Editing a minibinder against a Streptomyces PAP2 family phosphatase

The target, a PAP2 family protein from Streptomyces: MRSPDRHGAALRPAARVLTSSLVRRVDRALTLPVAETEPSRRVWRAVTALGSRPVTYTAVALHCCLGTARGAVRWQPLVVLATGDAARKALSLRIARPRPPEGALTSTHGPSFPSRHTAMALLAVRLISGRRTRRYDGIAAAVAISRVVLRAHWPTDVIGGWALATAWLALARAATSRARTQPYG

The starting binder, 67 residues long: DLFAVLKFIYGDDDDFQKALKKVEDSGGNDPDARAELYAAAFRAMLRYIAAMATGDDSSAAAARRDQ

The predicted pose of the binder on its target:
């Protein structure tokens, strides 16, 4: 028996797209087994914490402090992280996607799309490692997987978080290049 | 401010706050005190990760970090 989509009447238009038949099929296809034991949940919660605001801001702030850049350029990675965080939050509030109804095995706040931990983790590792190396992308991938395994997000939320972080970094690079080439006064 | 974000995040972490006080007492001009602060921030981050992994005793600390 087909269950009615309880979210259709109350959802914003963008959130209705994210609950469409195609998106639901993709989410089912990418669903992972949830963490079933308490030790397994502890491990995944530690992994997911790497995408949290305290960890990502600390890591990027320390990167800025330990670097050799001077003046405003020194703090640019932290500014990119903070503005990306704000852009993600604005998009999330506009879309207002509900989270998986079964309930998360970790704390959650706000709407489901796009995944904050995924976006923040990818932003942080790429800001620290630089755009030309993928050395630490595995860390962001582990955080991304943790959101699905802990049932905090739909898989498409995680894909959206990765895409947003990638796009934000590209925009920040373009803006930085223009600022560097303009007369300063 | 240089440490404002970390100060807000780790307000309840004694190790971080002691290291921060040393940097503030030196007016930010002591490289050894700054190095100690960076190490304390890293340790506070590890304590936060451990607290989130357990899910229980971190609720007060997690509340401050949500802001």
């Amino acid at each position: 028996m087909r269950s009615p989509d309880r979210h259709g009447a109350a959802l914003r238009p963008a959130a209705r797209v994210l609950t469409s038949s195609l998106v639901r099929r993709v989410d089912r296809a990418l669903t992972l087994p949830v963490a079933e034991t308490e030790p397994s949940r502890r491990v995944w919660r530690a992994v997911t914490a790497l995408g949290s605001r305290p960890v990502t801001y600390t890591a990027v702030a320390l990167h800025c402090c330990l670097g050799t850049a001077r003046g405003a350029v020194r703090w640019q990675p932290l500014v990119v992280l903070a503005t990306g965080d704000a852009a993600r939050k604005a998009l999330s509030l506009r879309i207002a996607r509900p989270r998986p109804p079964e309930g998360a095995l970790t704390s959650t706040h706000g709407p489901s799309f796009p995944s904050r931990h995924t976006a923040m983790a990818l932003l942080a590792v790429r800001l620290i490692s630089g755009r030309r190396t993928r050395r630490y992308d595995g860390i962001a991938a582990a955080v991304a997987i943790s959101r699905v395994v802990l049932r905090a997000h739909w898989p498409t939320d995680v894909i959206g978080g990765w895409a947003l972080a990638t796009a934000w970094l590209a925009l920040a690079r373009a803006a930085t290049s223009r600022a560097r080439t303009q007369p300063y006064g | 401010d240089l440490f404002a974000v970390l100060k807000f995040i780790y307000g309840d972490d004694d190790d971080f706050q002691k290291a921060l006080k040393k940097v503030e007492d030196s007016g930010g001009n002591d490289p050894d005190a700054r190095a100690e602060l960076y190490a304390a921030a890293f340790r506070a981050m590890l304590r936060y990760i451990a607290a989130m992994a357990t899910g229980d005793d971190s609720s007060a600390a997690a509340a401050r970090r949500d802001q």

The site was a largely nonpolar helical surface, running from target A46 and A49 past P54, V55 and T58 to L62, C65, L66 and W75. The binder covered it mainly with helices 1 and 3. All structures and binding effects here were computed, and none was measured. Each design was made from the current lead, initially the starting binder, and compared with it.

1. The edits were I to V at position 9, in helix 1 against target P54, and F to Y at position 42, in helix 3 grazing target L62. Together they likely disfavored complex formation strongly. V9 still met P54, while Y42 had no lasting contact, small changes that hardly explained the loss.

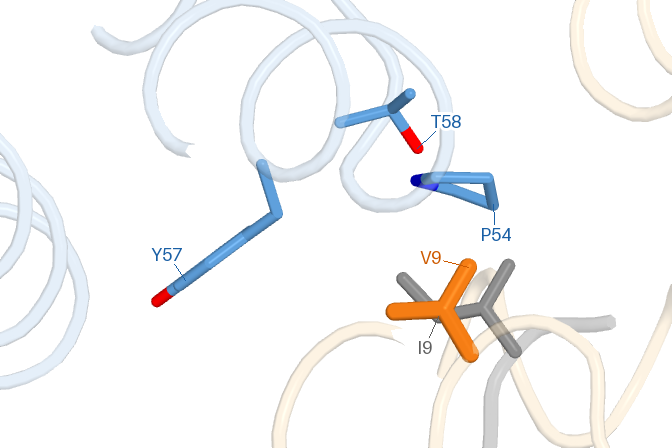
I to V at position 9, old side chain gray and new orange, with target P54, Y57 and T58 in blue. In every panel, a dashed line is a polar contact in that particular model; the text counts only contacts that most of the models share.

2. Next came A to L at position 53, which rested on target A46, and D to E at position 66, in helix 4 brushing target H109. Predicted affinity fell steeply, and the binder could not be placed reliably. Leucine may have been too bulky for the alanine's space.

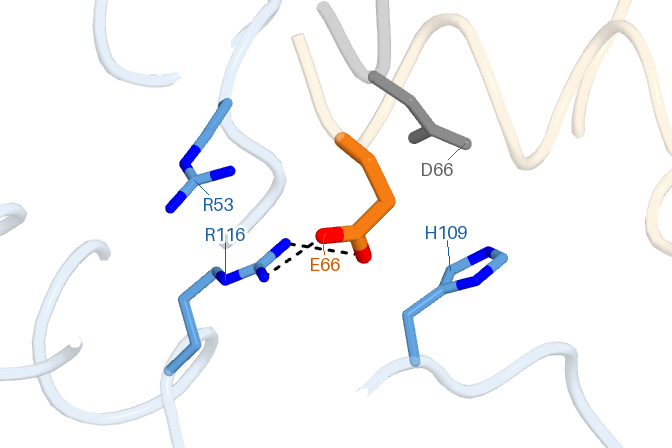
D to E at position 66, with target R53, H109 and R116.

3. This design paired R to L at position 34, off the interface, with Y to F at position 38, which lay against target L62, C65 and L66. It was predicted to perform far worse than the current lead. No dependable pose emerged to show which helix 3 edit mattered.

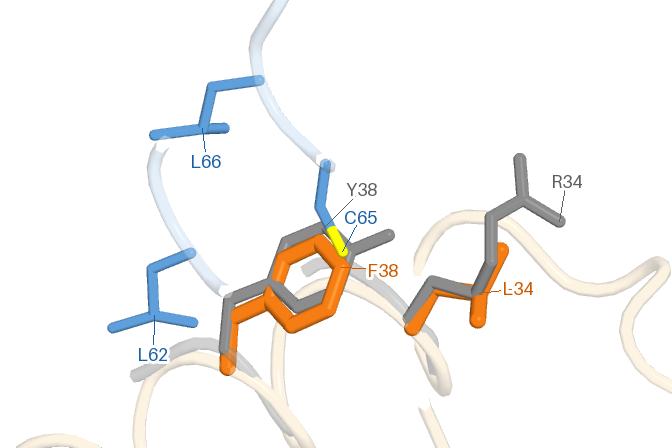
Y to F at position 38 and R to L at 34, with target L62, C65 and L66.

4. Y to F at position 38, on that same patch, now accompanied D to Q at position 66, near target H109. The pair likely disfavored binding. F38 kept all three neighbors and Q66 lost its light contact, so the missing hydroxyl or charge may have counted.

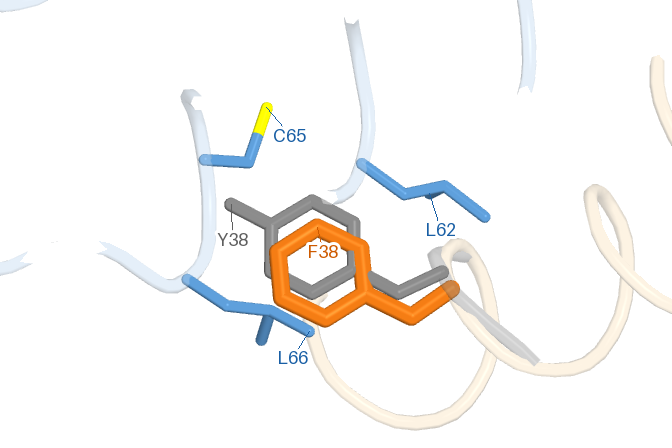
Y to F at position 38, with target L62, C65 and L66.

5. L to Q at position 6 and Y to A at position 10 replaced two residues touching target T58, the loop tyrosine also hydrogen bonding to it. The predicted affinity loss was large, with no trustworthy pose. Stripping both nonpolar cover and a polar partner from that threonine was a plausible cause.

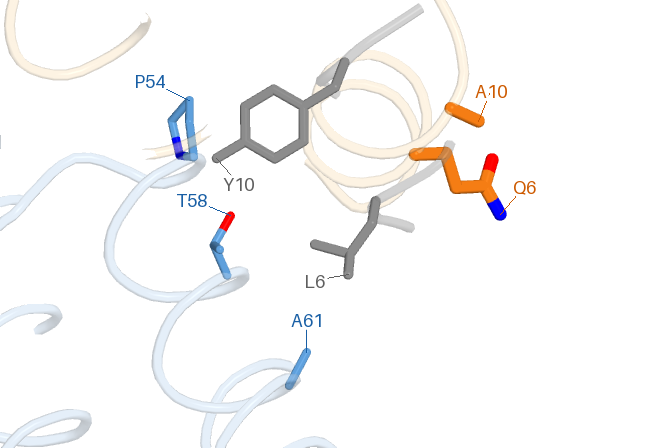
Y to A at position 10 and L to Q at 6, overlaid on the earlier pose with target P54, T58 and A61.

6. Helix 3 took F to L at position 42, M to F at 45 and I to K at 49. F42 had grazed target L62, M45 had met V55 and T58, and I49 had covered A46, A49 and V55. The variant was modelled as far worse than the current lead, and its placement was uncertain. A rigid ring and a charge probably suited this nonpolar stretch poorly.

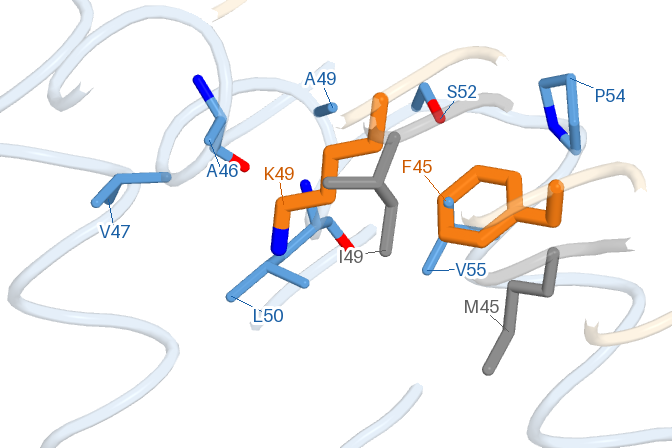
M to F at position 45 and I to K at 49, overlaid on the earlier pose with target A46, A49 and V55.

7. The edits were Y to I at position 10, F to W at 42 and A to D at 53, previously touching target T58, L62 and A46 respectively. They likely hindered complex formation severely, and no convincing pose resulted. Isoleucine could not supply tyrosine's hydrogen bond, and aspartate may have been costly beside a methyl group.

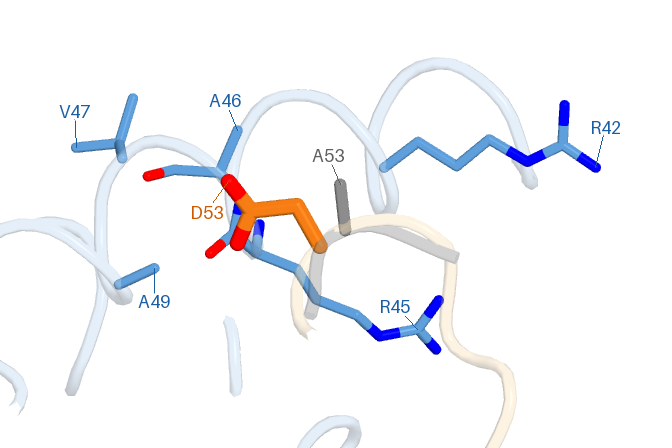
A to D at position 53, overlaid on the earlier pose with target R42, R45 and A46.

8. L to T at position 6, on target T58, joined I to L at 49, on target A46, A49 and V55, and D to N at 66, near target H109. Predicted affinity dropped. T6 scarcely reached T58, L49 traded target A46 for L50, and N66 lost contact. Looser packing was a possible reason.

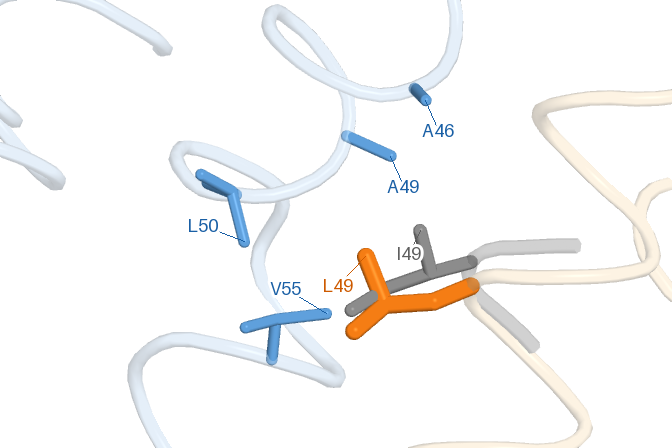
I to L at position 49, with target A46, A49, L50 and V55.

9. Y to H at position 38, M to D at 45 and Y to M at 48 changed the helix 3 face spanning target P54 to L66. In prediction, the design fared far worse than the current lead and found no reliable pose. Added polarity, especially an acid facing target V55, probably disrupted the packing.

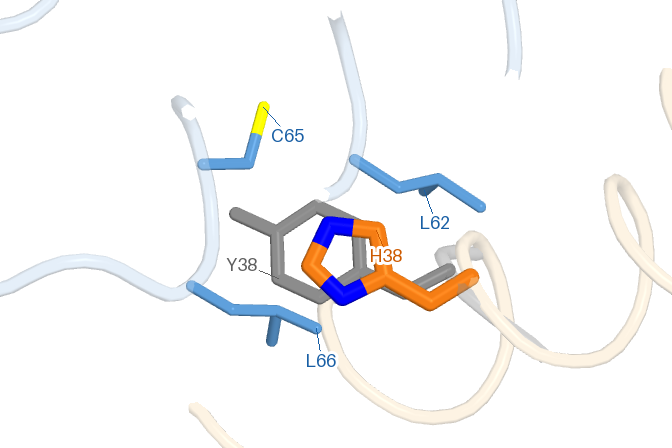
Y to H at position 38, overlaid on the earlier pose with target L62, C65 and L66.

10. L to Y at position 2, on target W75, came with V to A at 5 and D to N at 66, which had brushed target Y57 and H109. Complex formation was likely about unchanged, and the current lead stayed. Y2 touched target C65, R74 and W75, hydrogen bonding to R74 and the C65 backbone. A5 grazed target A61 and L78, I9 gained Y57, and N66 lost contact. Gains and losses may have cancelled.

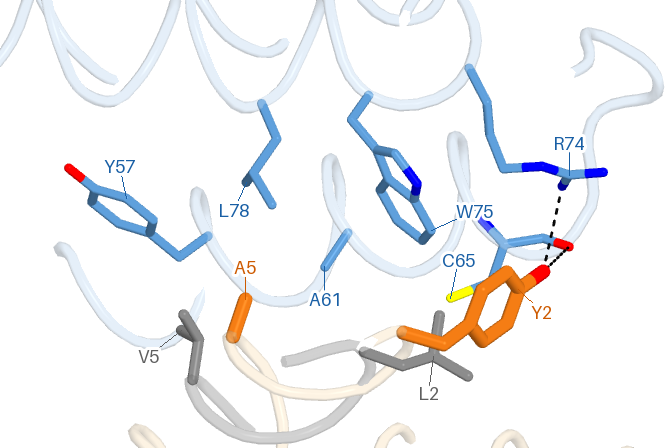
L to Y at position 2 and V to A at 5, with target Y57, C65, R74 and W75.

11. L to Y at position 6, on target T58, was paired with D to N at 66, near target H109. The variant lost predicted affinity. Y6 touched target T58 and A61 and hydrogen bonded to the T58 backbone, while N66 made no steady contact. The richer contacts at position 6 left the loss unexplained.

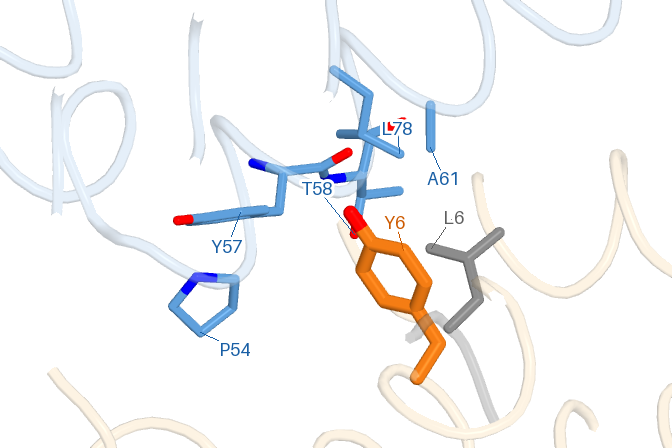
L to Y at position 6, with target Y57, T58 and A61.

12. The edits were D to S at position 1, clear of the target, and M to Q at 52, on target A49. This design was predicted to outperform the current lead and replaced it. Contacts at both positions were unchanged and offered no explanation, though position 52 evidently tolerated a polar residue.

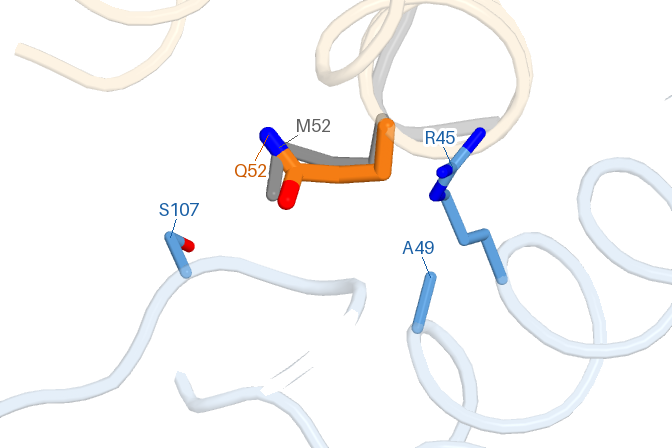
M to Q at position 52, with target R45, A49 and S107.

13. I to L at position 9, now against target P54 and Y57, accompanied D to E at 56, a loop position off the interface. They likely left binding much the same and were not kept. L9 held only P54, while binder R65 picked up P54, perhaps compensating.

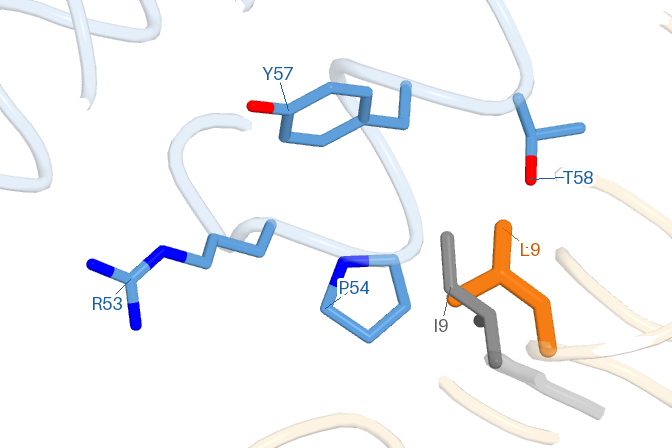
I to L at position 9, with target P54 and Y57.

14. This design combined L to P at position 2, on target A61, C65 and W75, Q to E at 52, on target A49, and T to N at 54, grazing target R42. Predicted affinity rose, making it the current lead. P2 and E52 kept those neighbors, N54 hydrogen bonded to R42, and the binder's A53 backbone bonded to target R45. These bonds, and an acid near the arginines, may have helped.

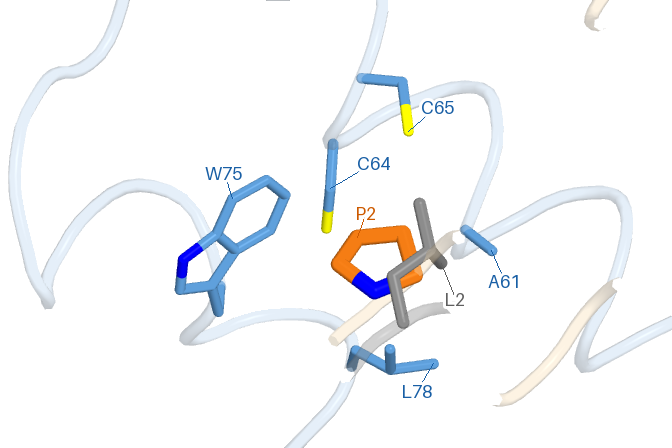
L to P at position 2, with target A61, C65 and W75.

15. P to L at position 2 and Y to F at 38 altered two residues sharing target C65. The variant was computed to perform far worse than the current lead. Both positions kept their neighbors, but binder N54 lost its distant bond to target R42, suggesting a subtle shift in seating.

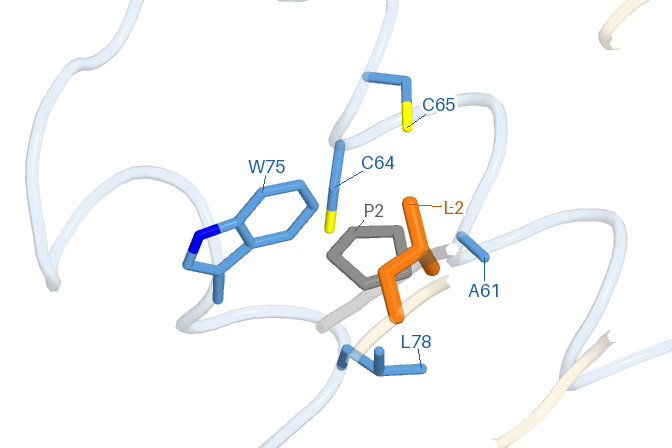
P to L at position 2, with target A61, C65 and W75.

16. F to I at position 3, on target C65, came with A to P at 61 and R to W at 64, both in helix 4 without steady contacts. They likely favored complex formation and were carried forward. W64 lay against target R53, P54 and Y57, P61 met P54, and P2 gained C64, while I3 only skimmed C65. The broad indole ring plausibly added buried surface.

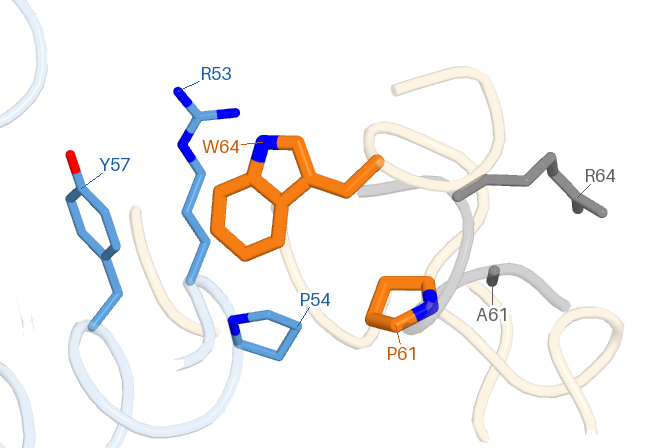
R to W at position 64 and A to P at 61, with target R53, P54 and Y57.

17. The edits were V to L at position 5, on target Y57 and L78, L to R at 6, on target T58 and A61, and Y to D at 38, on target L62, C65 and L66. Predicted affinity fell sharply. L5 kept its partners, but R6 merely grazed L62 and C65, D38 retained only L62, and P2 lost target A61, C64 and C65. Charges on this nonpolar surface probably loosened the fit.

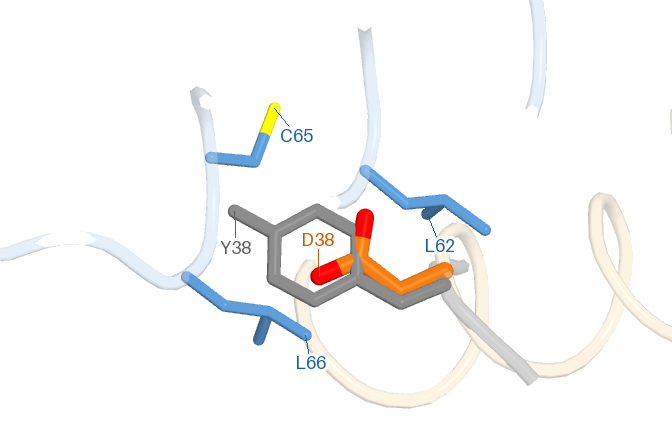
Y to D at position 38, with target L62, C65 and L66.

18. P to A at position 61, on target P54, joined R to A at 65, by then just brushing target H109. The design was predicted to beat the current lead and was kept. Both alanines touched P54, D66 settled against H109, and A65 and Q67 made backbone hydrogen bonds to target R116 and K89 respectively. Small, helix-favoring residues may have let helix 4 sit closer.

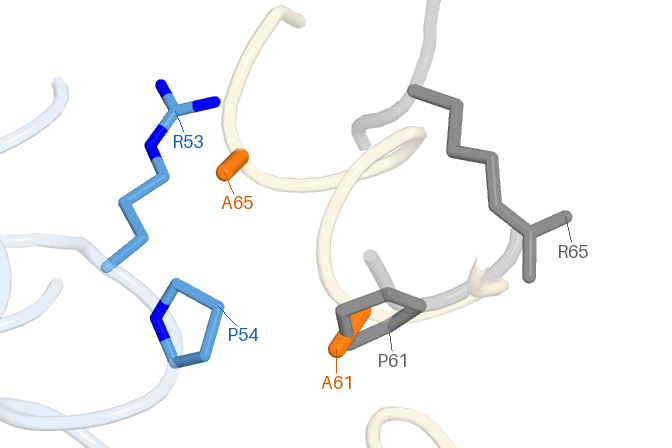
R to A at position 65 and P to A at 61, the old binder overlaid on the new pose, with target R53 and P54.

Design 18 was the best overall, with a confidently modelled interface and predicted binding far better than at the start: SPIAVLKFIYGDDDDFQKALKKVEDSGGNDPDARAELYAAAFRAMLRYIAAEANGDDSSAAAAWADQ

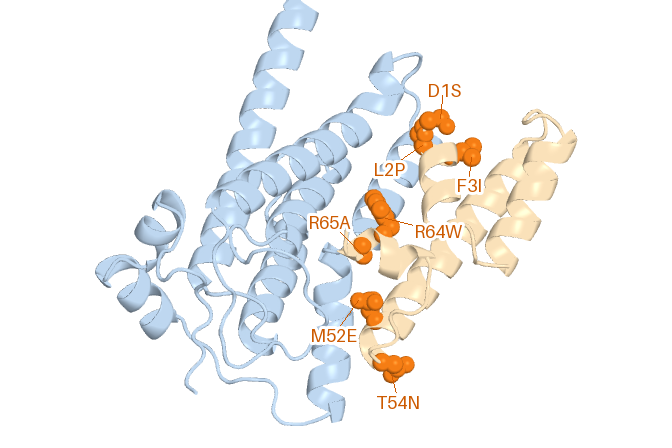
The final complex, target pale blue and binder pale orange, with side chains that differ from the start as orange spheres.

The predictions favored a largely nonpolar center on the binder: L6 and the hydrogen-bonding Y10 at target T58, I9 and Y48 at target P54, M45 and I49 around target V55, and Y38 on target L62, C65 and L66. Around it, they favored a compact P2 near target W75, a small A53 at target A46, polar E52 and N54 toward the target's arginines, and an aromatic W64 with small residues at 61 and 65 over target P54. Since edits always came in groups, each individual preference remained an inference.

The predictions argued against charges at binder positions 6, 38, 45, 49 and 53. Every design that replaced L6, Y10 or Y38 was expected to bind less well, even when Y38 lost only its hydroxyl.